# Interface changes in a minibinder against an R3H domain-containing protein

## The starting complex

The target was an R3H domain-containing protein from an Acidobacteriota bacterium; R3H domains are generally associated with binding single-stranded nucleic acids. The binder was a 78-residue helical minibinder. Both the structures and the binding effects described here were computed, and none was measured.

Target sequence: MSEFDDRVINFLQDVTGAMGLTLDVATEETPDHVRLNLTGEGADVFLRRKGEPLDALQVIVNTAFRREDRGERHYVVDVQGFRKEQDEELRTKARELAAKVQASGEEEELGPLNPYARRIVHLAVAENPAVTTESFGEDLLKTIVISLKRA

Starting design: DEEEEEEKEDKGFDKLEDKLVKKERKIVKKNKEDDKVSDAEIIIIVFKEVIKELAKKGIDPPEAFVVYILKKAIKDYL

Folding the sequences together gives this model.
């Protein structure tokens, strides 16, 4: 229930409508953001070039509302679940590497990753009590090393 | 001189971008002086005017290009 959500949705529909598209916007609440997922005929234009147009749309939304008080509410703009699917693929990869480390005893690396992606990996690996993670690097993009926990 | 010739060729495409960005900046400046116009409304006005300009030149803008130009211009002035 949010009047502000409606304003963001209407803005997205105004932008995409000006492009000649009629897109539906579905809202999904998560613990740390509201996902606004665009679907409909032509929506896949935002997924060309590995999602570069979708990234631009995200920036436009952030800019349009940056001066307004939306509390702690953050919006993630998605198209056909593209970002959601990328996150799940990362979780799956992290789980696979954790299992590989558990079985072989040899370390694995995943990265470089931004802080958001690293949190996804850390949480996914933490599901496996036999392994641990450690981030290496001094930059915003760091590599995660997955290794056996020492007993 | 080869470096200058390559720069001139790139400037052909960049000239169109520059003209659109200048038009965007004028629209932002005019509307931002009016406290009753929100940033979101300004962005919509700019977006529609850029699309009109491309249509006048017979250019079917790739959907990403229009959004990219708005991102580039608006970020600096809103």
């Amino acid at each position: 229930m949010s009047e502000f959500d409606d304003r963001v949705i209407n803005f997205l529909q105004d932008v995409t409508g000006a492009m000649g598209l009629t897109l539906d916007v579905a809202t999904e609440e998560t613990p740390d953001h509201v996902r606004l997922n665009l679907t409909g005929e032509g929506a896949d234009v935002f997924l060309r070039r590995k999602g570069e147009p979708l990234d631009a749309l995200q920036v436009i939304v952030n800019t349009a509302f940056r001066r307004e008080d939306r509390g702690e509410r953050h919006y993630v703009v998605d198209v056909q679940g593209f970002r959601k699917e990328q996150d799940e693929e990362l979780r799956t990869k992290a789980r696979e590497l954790a299992a590989k480390v558990q079985a072989s005893g040899e370390e694995e690396e995943l990265g470089p990753l931004n802080p958001y992606a690293r949190r996804i990996v850390h949480l996914a690996v933490a599901e496996n009590p036999a392994v641990t993670t450690e981030s290496f690097g001094e930059d915003l993009l760091k590599t995660i090393v997955i290794s056996l926990k020492r007993a | 001189d080869e470096e200058e010739e390559e720069e001139k060729e790139d400037k052909g495409f960049d000239k169109l971008e520059d003209k659109l960005v200048k038009k965007e900046r004028k629209i932002v400046k005019k509307n931002k002086e009016d406290d009753k116009v929100s940033d979101a409304e300004i962005i919509i006005i700019v977006f529609k005017e850029v699309i009109k300009e491309l249509a006048k030149k017979g250019i079917d803008p790739p959907e990403a290009f229009v959004v990219y130009i708005l991102k580039k211009a608006i970020k600096d002035y809103l």

Helices 3 and 4 of the binder carried most of the modelled interface. On helix 3, Ile43 and Ile44 lay against the target's Phe11, while Phe47 and Ile51 reached its Ala18. On helix 4, Val67 and Lys71 covered the target's Ala56. At the edge, the binder's Asp39 formed a salt bridge with the target's Arg67, and the backbone of its C-terminal Leu78 hydrogen-bonded to Arg66 and Arg67. The binder's Lys32 sat close to those same arginines, a pairing of like charges.

Each variant below was built on the best design so far, called the current lead, and compared with it.

## The inner face of helix 4

The first variant carried V67L. Val67, on helix 4 of the binder, had packed against the target's Met19, Ala56 and Ile60. The binder was changed by V67L, and the predicted consequence for binding was no net effect, so the starting design remained the current lead. Leu67 touched Phe46, Pro53 and Ile60 instead. One nonpolar side chain had replaced another, which probably explains the small effect.

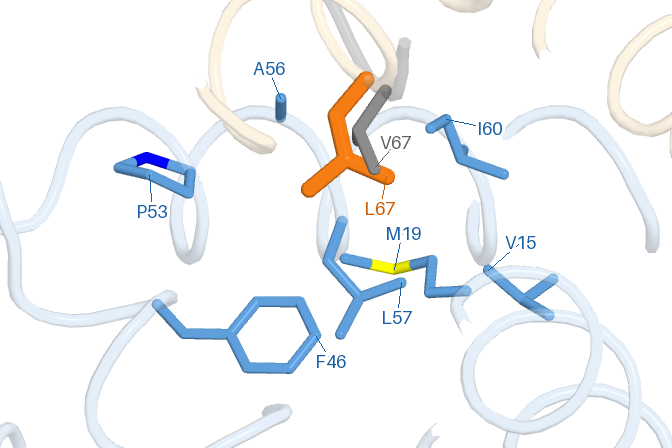
Close-up of V67L, with the old side chain in gray, the new one in orange and the target's residues, including Met19, Phe46, Ala56 and Ile60, in blue. In every panel, a dashed line is a polar contact in that particular model; the text goes by what most predictions agree on, which may be fewer bonds.

The next variant was E63P, near the start of helix 4, where Glu63 had rested on the target's Met19 and Val45. With E63P, the complex was predicted to form less readily, and the current lead was kept. The model gave no reliable placement for Pro63, so its contacts cannot explain the loss. Proline's rigidity may have suited this version of the binder poorly.

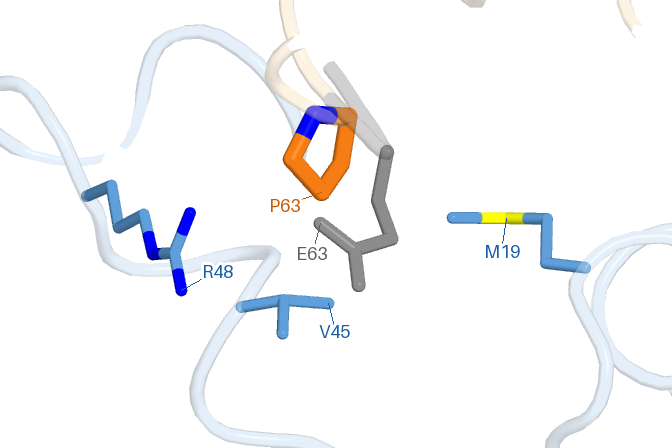
Close-up of E63P beside the target's Met19, Val45 and Arg48.

A triple variant, I44V/K71Q/L78I, followed. Ile44 had packed on the target's Phe11, Asp14 and Val15, and Lys71 on its Ala56 and Val59. Leu78 had touched Thr63, besides its backbone bonds to the two arginines. The predicted outcome of I44V/K71Q/L78I was a complex left essentially unchanged, and the lead stood. Val44 lost Val15, Gln71 added Ile60, and Ile78 kept every contact of Leu78. The replacements were similar in size, and Gln71 suggests that the lysine's charge was not essential.

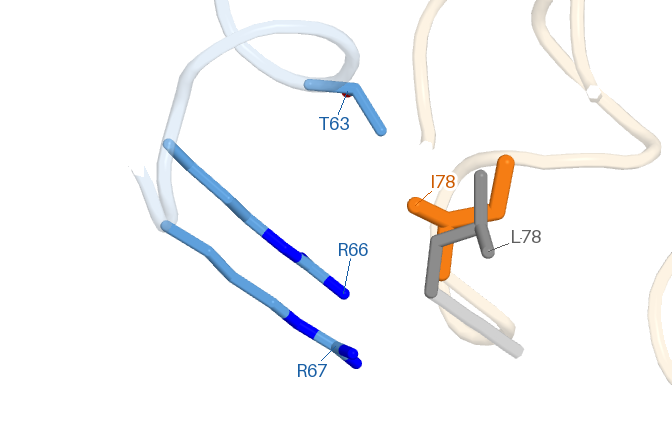
Close-up of L78I beside the target's Thr63, Arg66 and Arg67.

Position 63 was then changed again, by E63V, from the same glutamate on Met19 and Val45. For binding to the target, E63V was predicted to be neutral, and it was not carried forward. Val63 held both contacts and added the target's Phe46. Elsewhere, the binder's Ile74 gained Ile60, while Ala64 lost Pro53 and Val67 lost Met19. These gains and losses may have offset one another.

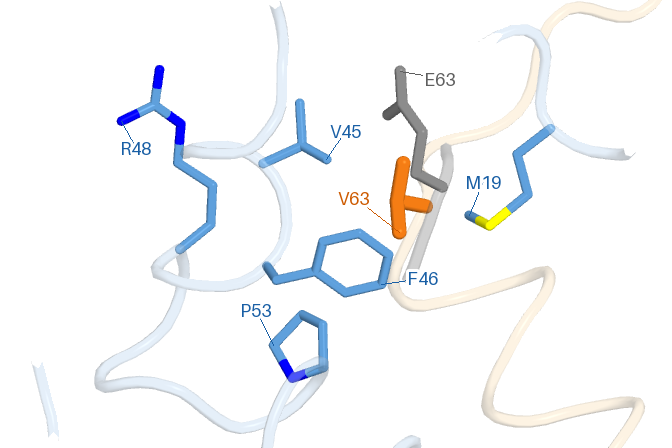
Close-up of E63V beside the target's Met19, Val45, Phe46, Arg48 and Pro53.

E63H placed an aromatic, polar side chain at the same site. The E63H change was predicted to be neutral for binding, and the starting design still led. His63 stayed against Met19 and Val45, and its side chain also hydrogen-bonded to the backbone of Met19. That extra bond brought no predicted gain, perhaps because a polar side chain gives up water to make it.

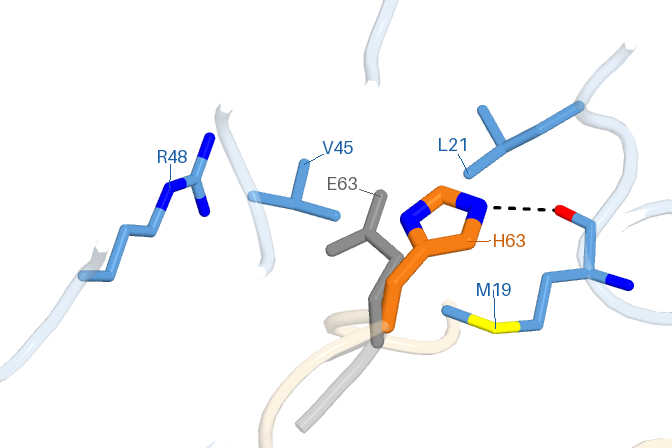
Close-up of E63H beside the target's Met19, Leu21, Val45 and Arg48.

## Helix 3 across from helix 4

The variant A40P/F47L/V67A spanned both helices. Ala40 had packed on the target's Phe11 and Phe65, Phe47 on its Val15, Ala18 and Met19, and Val67 on its Met19, Ala56 and Ile60. The binder was changed by A40P/F47L/V67A, with no net effect predicted, so the lead was unchanged. Pro40 kept both phenylalanines and added Ala64. Leu47 gave up only Met19, whereas Ala67 made just slight contact with Pro53, Ala56 and Ile60. All three new side chains were nonpolar, which may be why the set was tolerated.

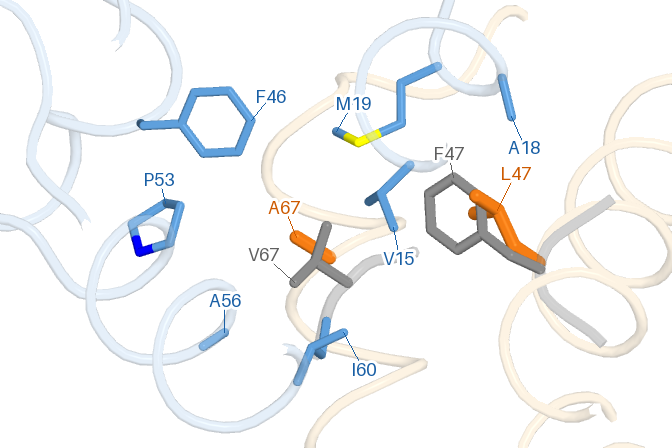
Close-up of V67A and F47L beside the target's Val15, Ala18, Met19, Phe46, Pro53, Ala56 and Ile60.

The variant D39A/A40D/K71Y moved an acid along helix 3 and put an aromatic ring on helix 4. Asp39 had packed on the target's Ala64 and bridged to Arg67, Ala40 had faced Phe11 and Phe65, and Lys71 had covered Ala56 and Val59. If the binder underwent D39A/A40D/K71Y, its complex with the target was expected to form less readily; the lead was retained. No new contacts could be assigned with confidence. A charge facing two phenylalanines is a plausible cause, but the three changes were not separated.

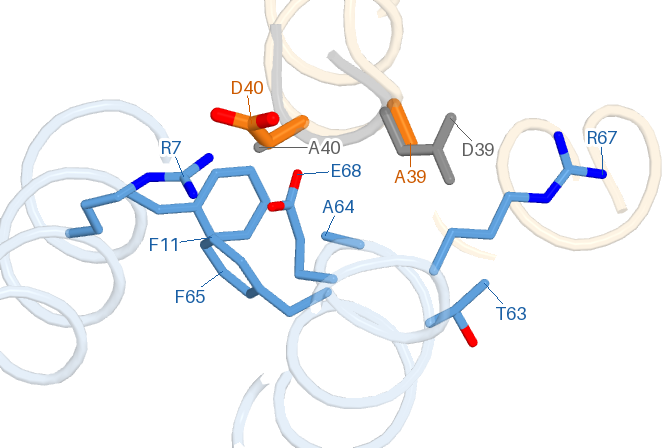
Close-up of A40D and D39A beside the target's Phe11, Thr63, Ala64, Phe65 and Arg67.

Next came D39Q/A40I/F47K, which altered the same salt bridge, the same small residue on Phe11 and Phe65, and the phenylalanine on Val15, Ala18 and Met19. The predicted outcome of D39Q/A40I/F47K was a strongly destabilized complex, and the lead did not change. Again the new side chains had no dependable placement. Lysine's charge is likely to suit that nonpolar patch badly, although the other two changes may have contributed.

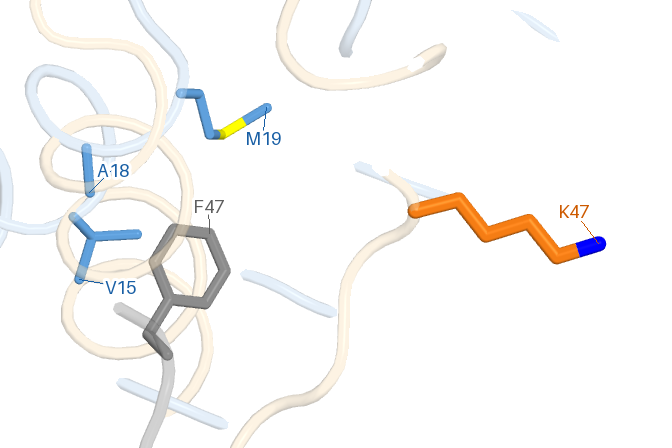
Close-up of F47K, laid onto the earlier design's pose, beside the target's Val15, Ala18 and Met19.

## The start of helix 4 and its neighbours

E63K returned to the glutamate on Met19 and Val45 and reversed its charge. For binding to the target, E63K was predicted to be neutral, leaving the starting design in the lead. Lys63 kept Met19, exchanged Val45 for Leu21, and hydrogen-bonded through its side chain to the backbone of Met19. Since valine, histidine and lysine all matched glutamate here, charge at this position seemed to matter little.

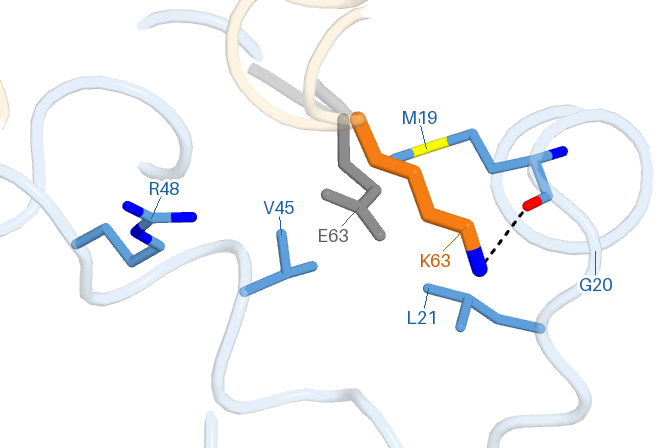
Close-up of E63K beside the target's Met19, Gly20, Leu21, Val45 and Arg48.

The variant D39N/F47L/E63P combined three sites: the aspartate bridged to Arg67, the phenylalanine on Val15, Ala18 and Met19, and the glutamate on Met19 and Val45. The D39N/F47L/E63P change was predicted to help binding, and it became the current lead. Asn39 stayed on Ala64 and its side chain hydrogen-bonded to the backbone of Thr63, in place of the salt bridge. Leu47 kept Val15 and Ala18, and Pro63 packed on Leu21 and Val45. Val67 also gained Pro53, and Ile74 gained Ile60. The benefit cannot be assigned to one change; E63P alone had been unfavorable, so its effect probably depended on its partners.

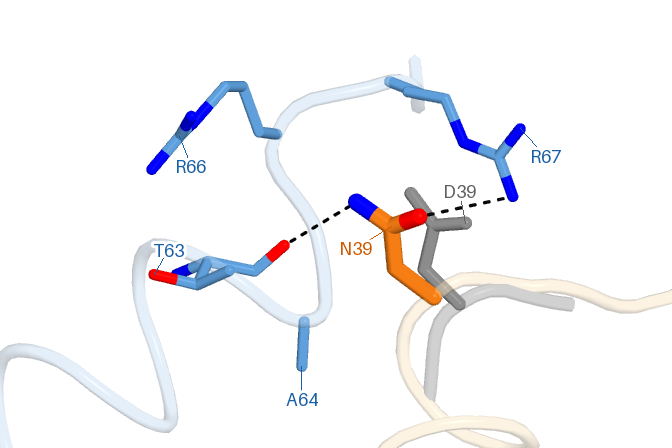
Close-up of D39N beside the target's Thr63, Ala64, Arg66 and Arg67.

Y68L was made in that new lead, where Tyr68 on helix 4 had no steady contact with the target. The binder was changed by Y68L, and the predicted consequence was an enhancement of binding; the variant became the current lead. Leu68 packed against the target's Glu52, and the binder's Ile51 gained Met19. The smaller, fully nonpolar side chain probably fitted this edge better than tyrosine.

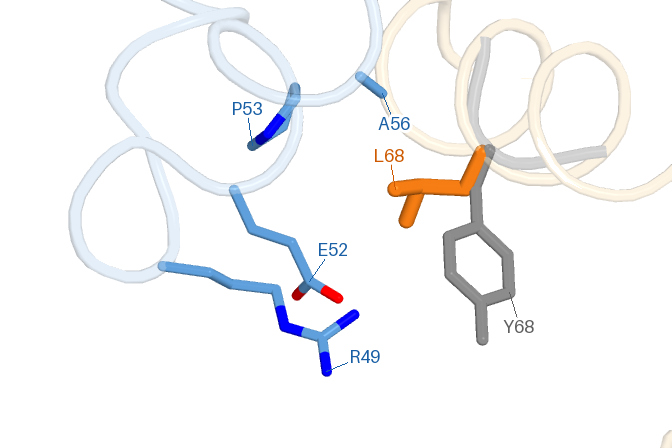
Close-up of Y68L beside the target's Arg49, Glu52, Pro53 and Ala56.

The variant A40I/P63E/V67E followed. In the current lead, Ala40 packed on the target's Phe11, Pro63 on Met19, Leu21 and Val45, and Val67 on Met19, Phe46, Pro53, Ala56 and Ile60. With A40I/P63E/V67E, the complex was expected to form far less readily, and the lead was kept. The new side chains were not placed reliably. An acid at position 67, amid so many nonpolar target residues, is the likeliest contributor, though it was not tested alone.

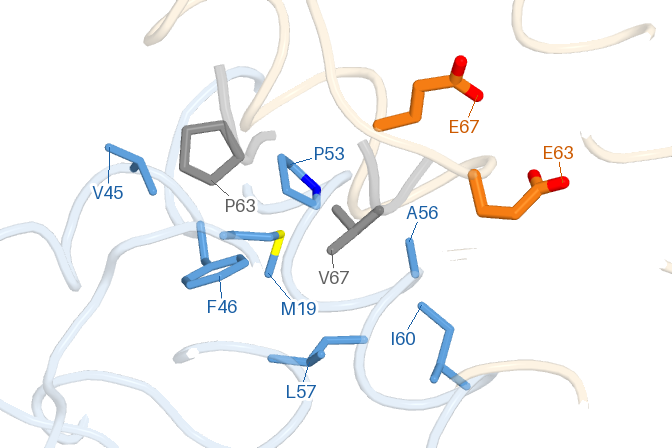
Close-up of V67E and P63E, laid onto the earlier design's pose, beside the target's Met19, Val45, Phe46, Pro53, Ala56, Leu57 and Ile60.

## The outer edge of helix 4 and the C-terminus

L68D replaced the leucine that packed on the target's Glu52. The predicted outcome of L68D was a strongly destabilized complex, so Leu68 was retained. Asp68 formed a salt bridge with Arg49, yet the binder's Pro63 lost Met19 and Leu21, and its Val67 lost Phe46. An acid near Glu52 may have been repelled, at a cost the new bridge did not repay.

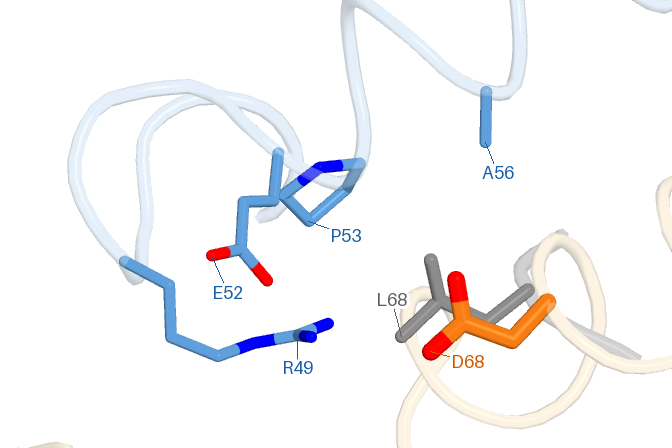
Close-up of L68D beside the target's Arg49, Glu52, Pro53 and Ala56.

The variant D1G/A64D/K71A changed a terminal residue without steady target contact, the alanine on Pro53, and the lysine on Ala56 and Val59. For binding to the target, D1G/A64D/K71A was predicted to be beneficial, and it became the current lead. Gly1 still had no steady contact, Asp64 kept Pro53 and added Val45, and Ala71 kept both contacts of the lysine. These modest differences do not clearly explain the gain, nor do they show which change supplied it.

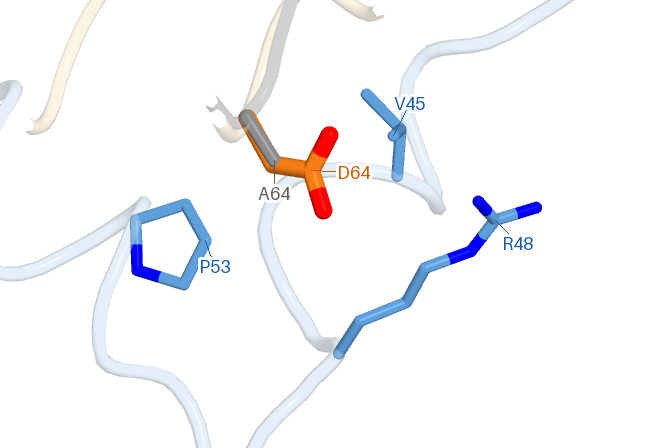
Close-up of A64D beside the target's Val45, Arg48 and Pro53.

The variant I43Y/L70Q/I74L altered three nonpolar residues. Ile43 had packed on the target's Phe11, Thr63 and Ala64, Leu70 on its Ile60, and Ile74 on its Ile60 and Thr63. The I43Y/L70Q/I74L change was predicted to hurt binding severely, and the lead stood. Tyr43 kept its contacts and added Ile60, but Gln70 met Ile60 only lightly, and Leu74 lost Ile60 and made slight contact with Thr63. Elsewhere, Ala40 gained Phe65 and Ala71 gained Ile60, while Pro63 lost Phe46 and the Leu78 backbone lost its bond to Arg66. Polar glutamine against Ile60 may have contributed.

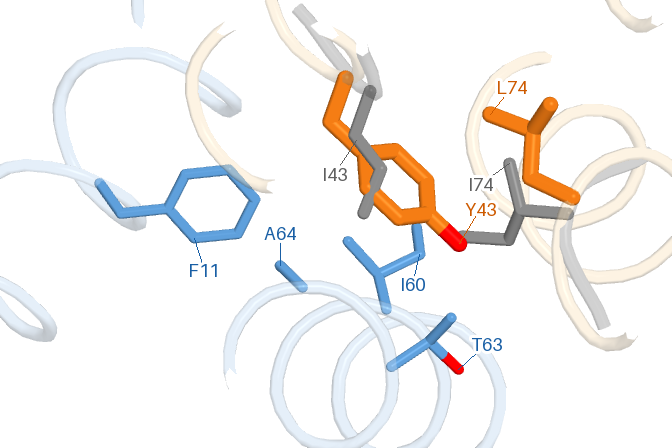
Close-up of I43Y and I74L beside the target's Phe11, Ile60, Thr63 and Ala64.

The variant L68V/L70E/L78E changed the leucine on Glu52, the leucine on Ile60, and the terminal leucine, which packed on Thr63 and hydrogen-bonded through its backbone to Arg66. The binder was changed by L68V/L70E/L78E, and a severe impairment of binding was predicted; the lead was kept. Val68 and Glu70 retained their contacts, but Glu78 made only slight ones, with Val59, Thr63 and Arg66. The whole pose shifted, and Ile44 lost Asp14. Placing acids where leucines had met nonpolar surface is a reasonable explanation, though the changes were not separated.

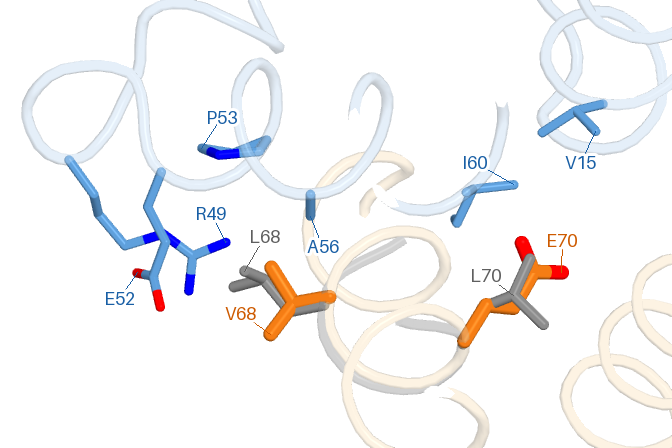
Close-up of L68V and L70E beside the target's Arg49, Glu52, Pro53, Ala56 and Ile60.

## The final complex

The best design overall was therefore the one that had gained D1G/A64D/K71A on top of D39N/F47L/E63P and Y68L. It was predicted to bind far better than the starting design, with a confidently modelled interface.

Final design: GEEEEEEKEDKGFDKLEDKLVKKERKIVKKNKEDDKVSNAEIIIIVLKEVIKELAKKGIDPPPDFVVLILAKAIKDYL

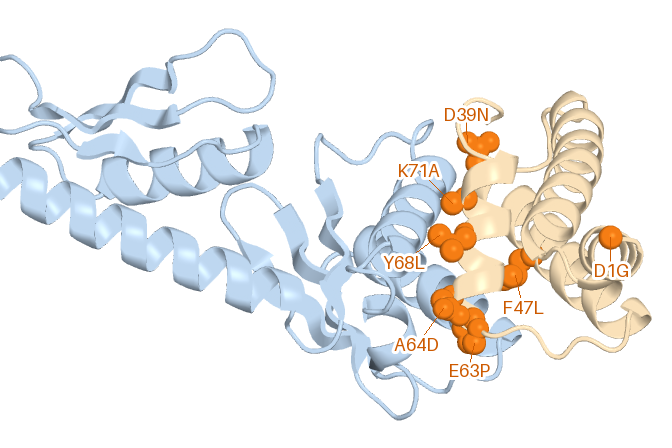
The whole final complex, with the target in pale blue, the binder in pale orange, and the side chains that differ from the start as orange spheres.

## What this target wants from a binder

The predictions favored a nonpolar core built from two binder helices. On helix 3, Ile43, Ile44, Leu47 and Ile51 covered the target's Phe11, Val15, Ala18 and Met19. Valine was tolerated at 44 and leucine at 47, whereas lysine at 47 appeared only in a strongly unfavorable set. On helix 4, position 67 called for a nonpolar side chain: leucine matched valine, alanine passed within a neutral set, and glutamate appeared in a very poor one. Leucine at 70 and isoleucine at 74 met Ile60, and both sets that made position 70 polar or charged fared badly.

The clearest single-site lesson came from position 68, beside Glu52, where leucine was favored over tyrosine and strongly over aspartate, even though aspartate gained a salt bridge.

The edges were more permissive. Asparagine at 39, bonding to the backbone of Thr63, belonged to a favorable set, while alanine and glutamine there appeared only in unfavorable ones. A small residue at 40 seemed the safer choice against Phe11. Position 71 accepted glutamine and alanine, so its lysine was dispensable. Aspartate was accepted at 64, and leucine or isoleucine at 78. Proline at 63 depended on context, being unfavorable alone but part of a favorable set.

The predictions thus advise against placing charge on the nonpolar core, and against trusting one new polar contact to repay lost packing. Where changes were made together, their separate effects remain open.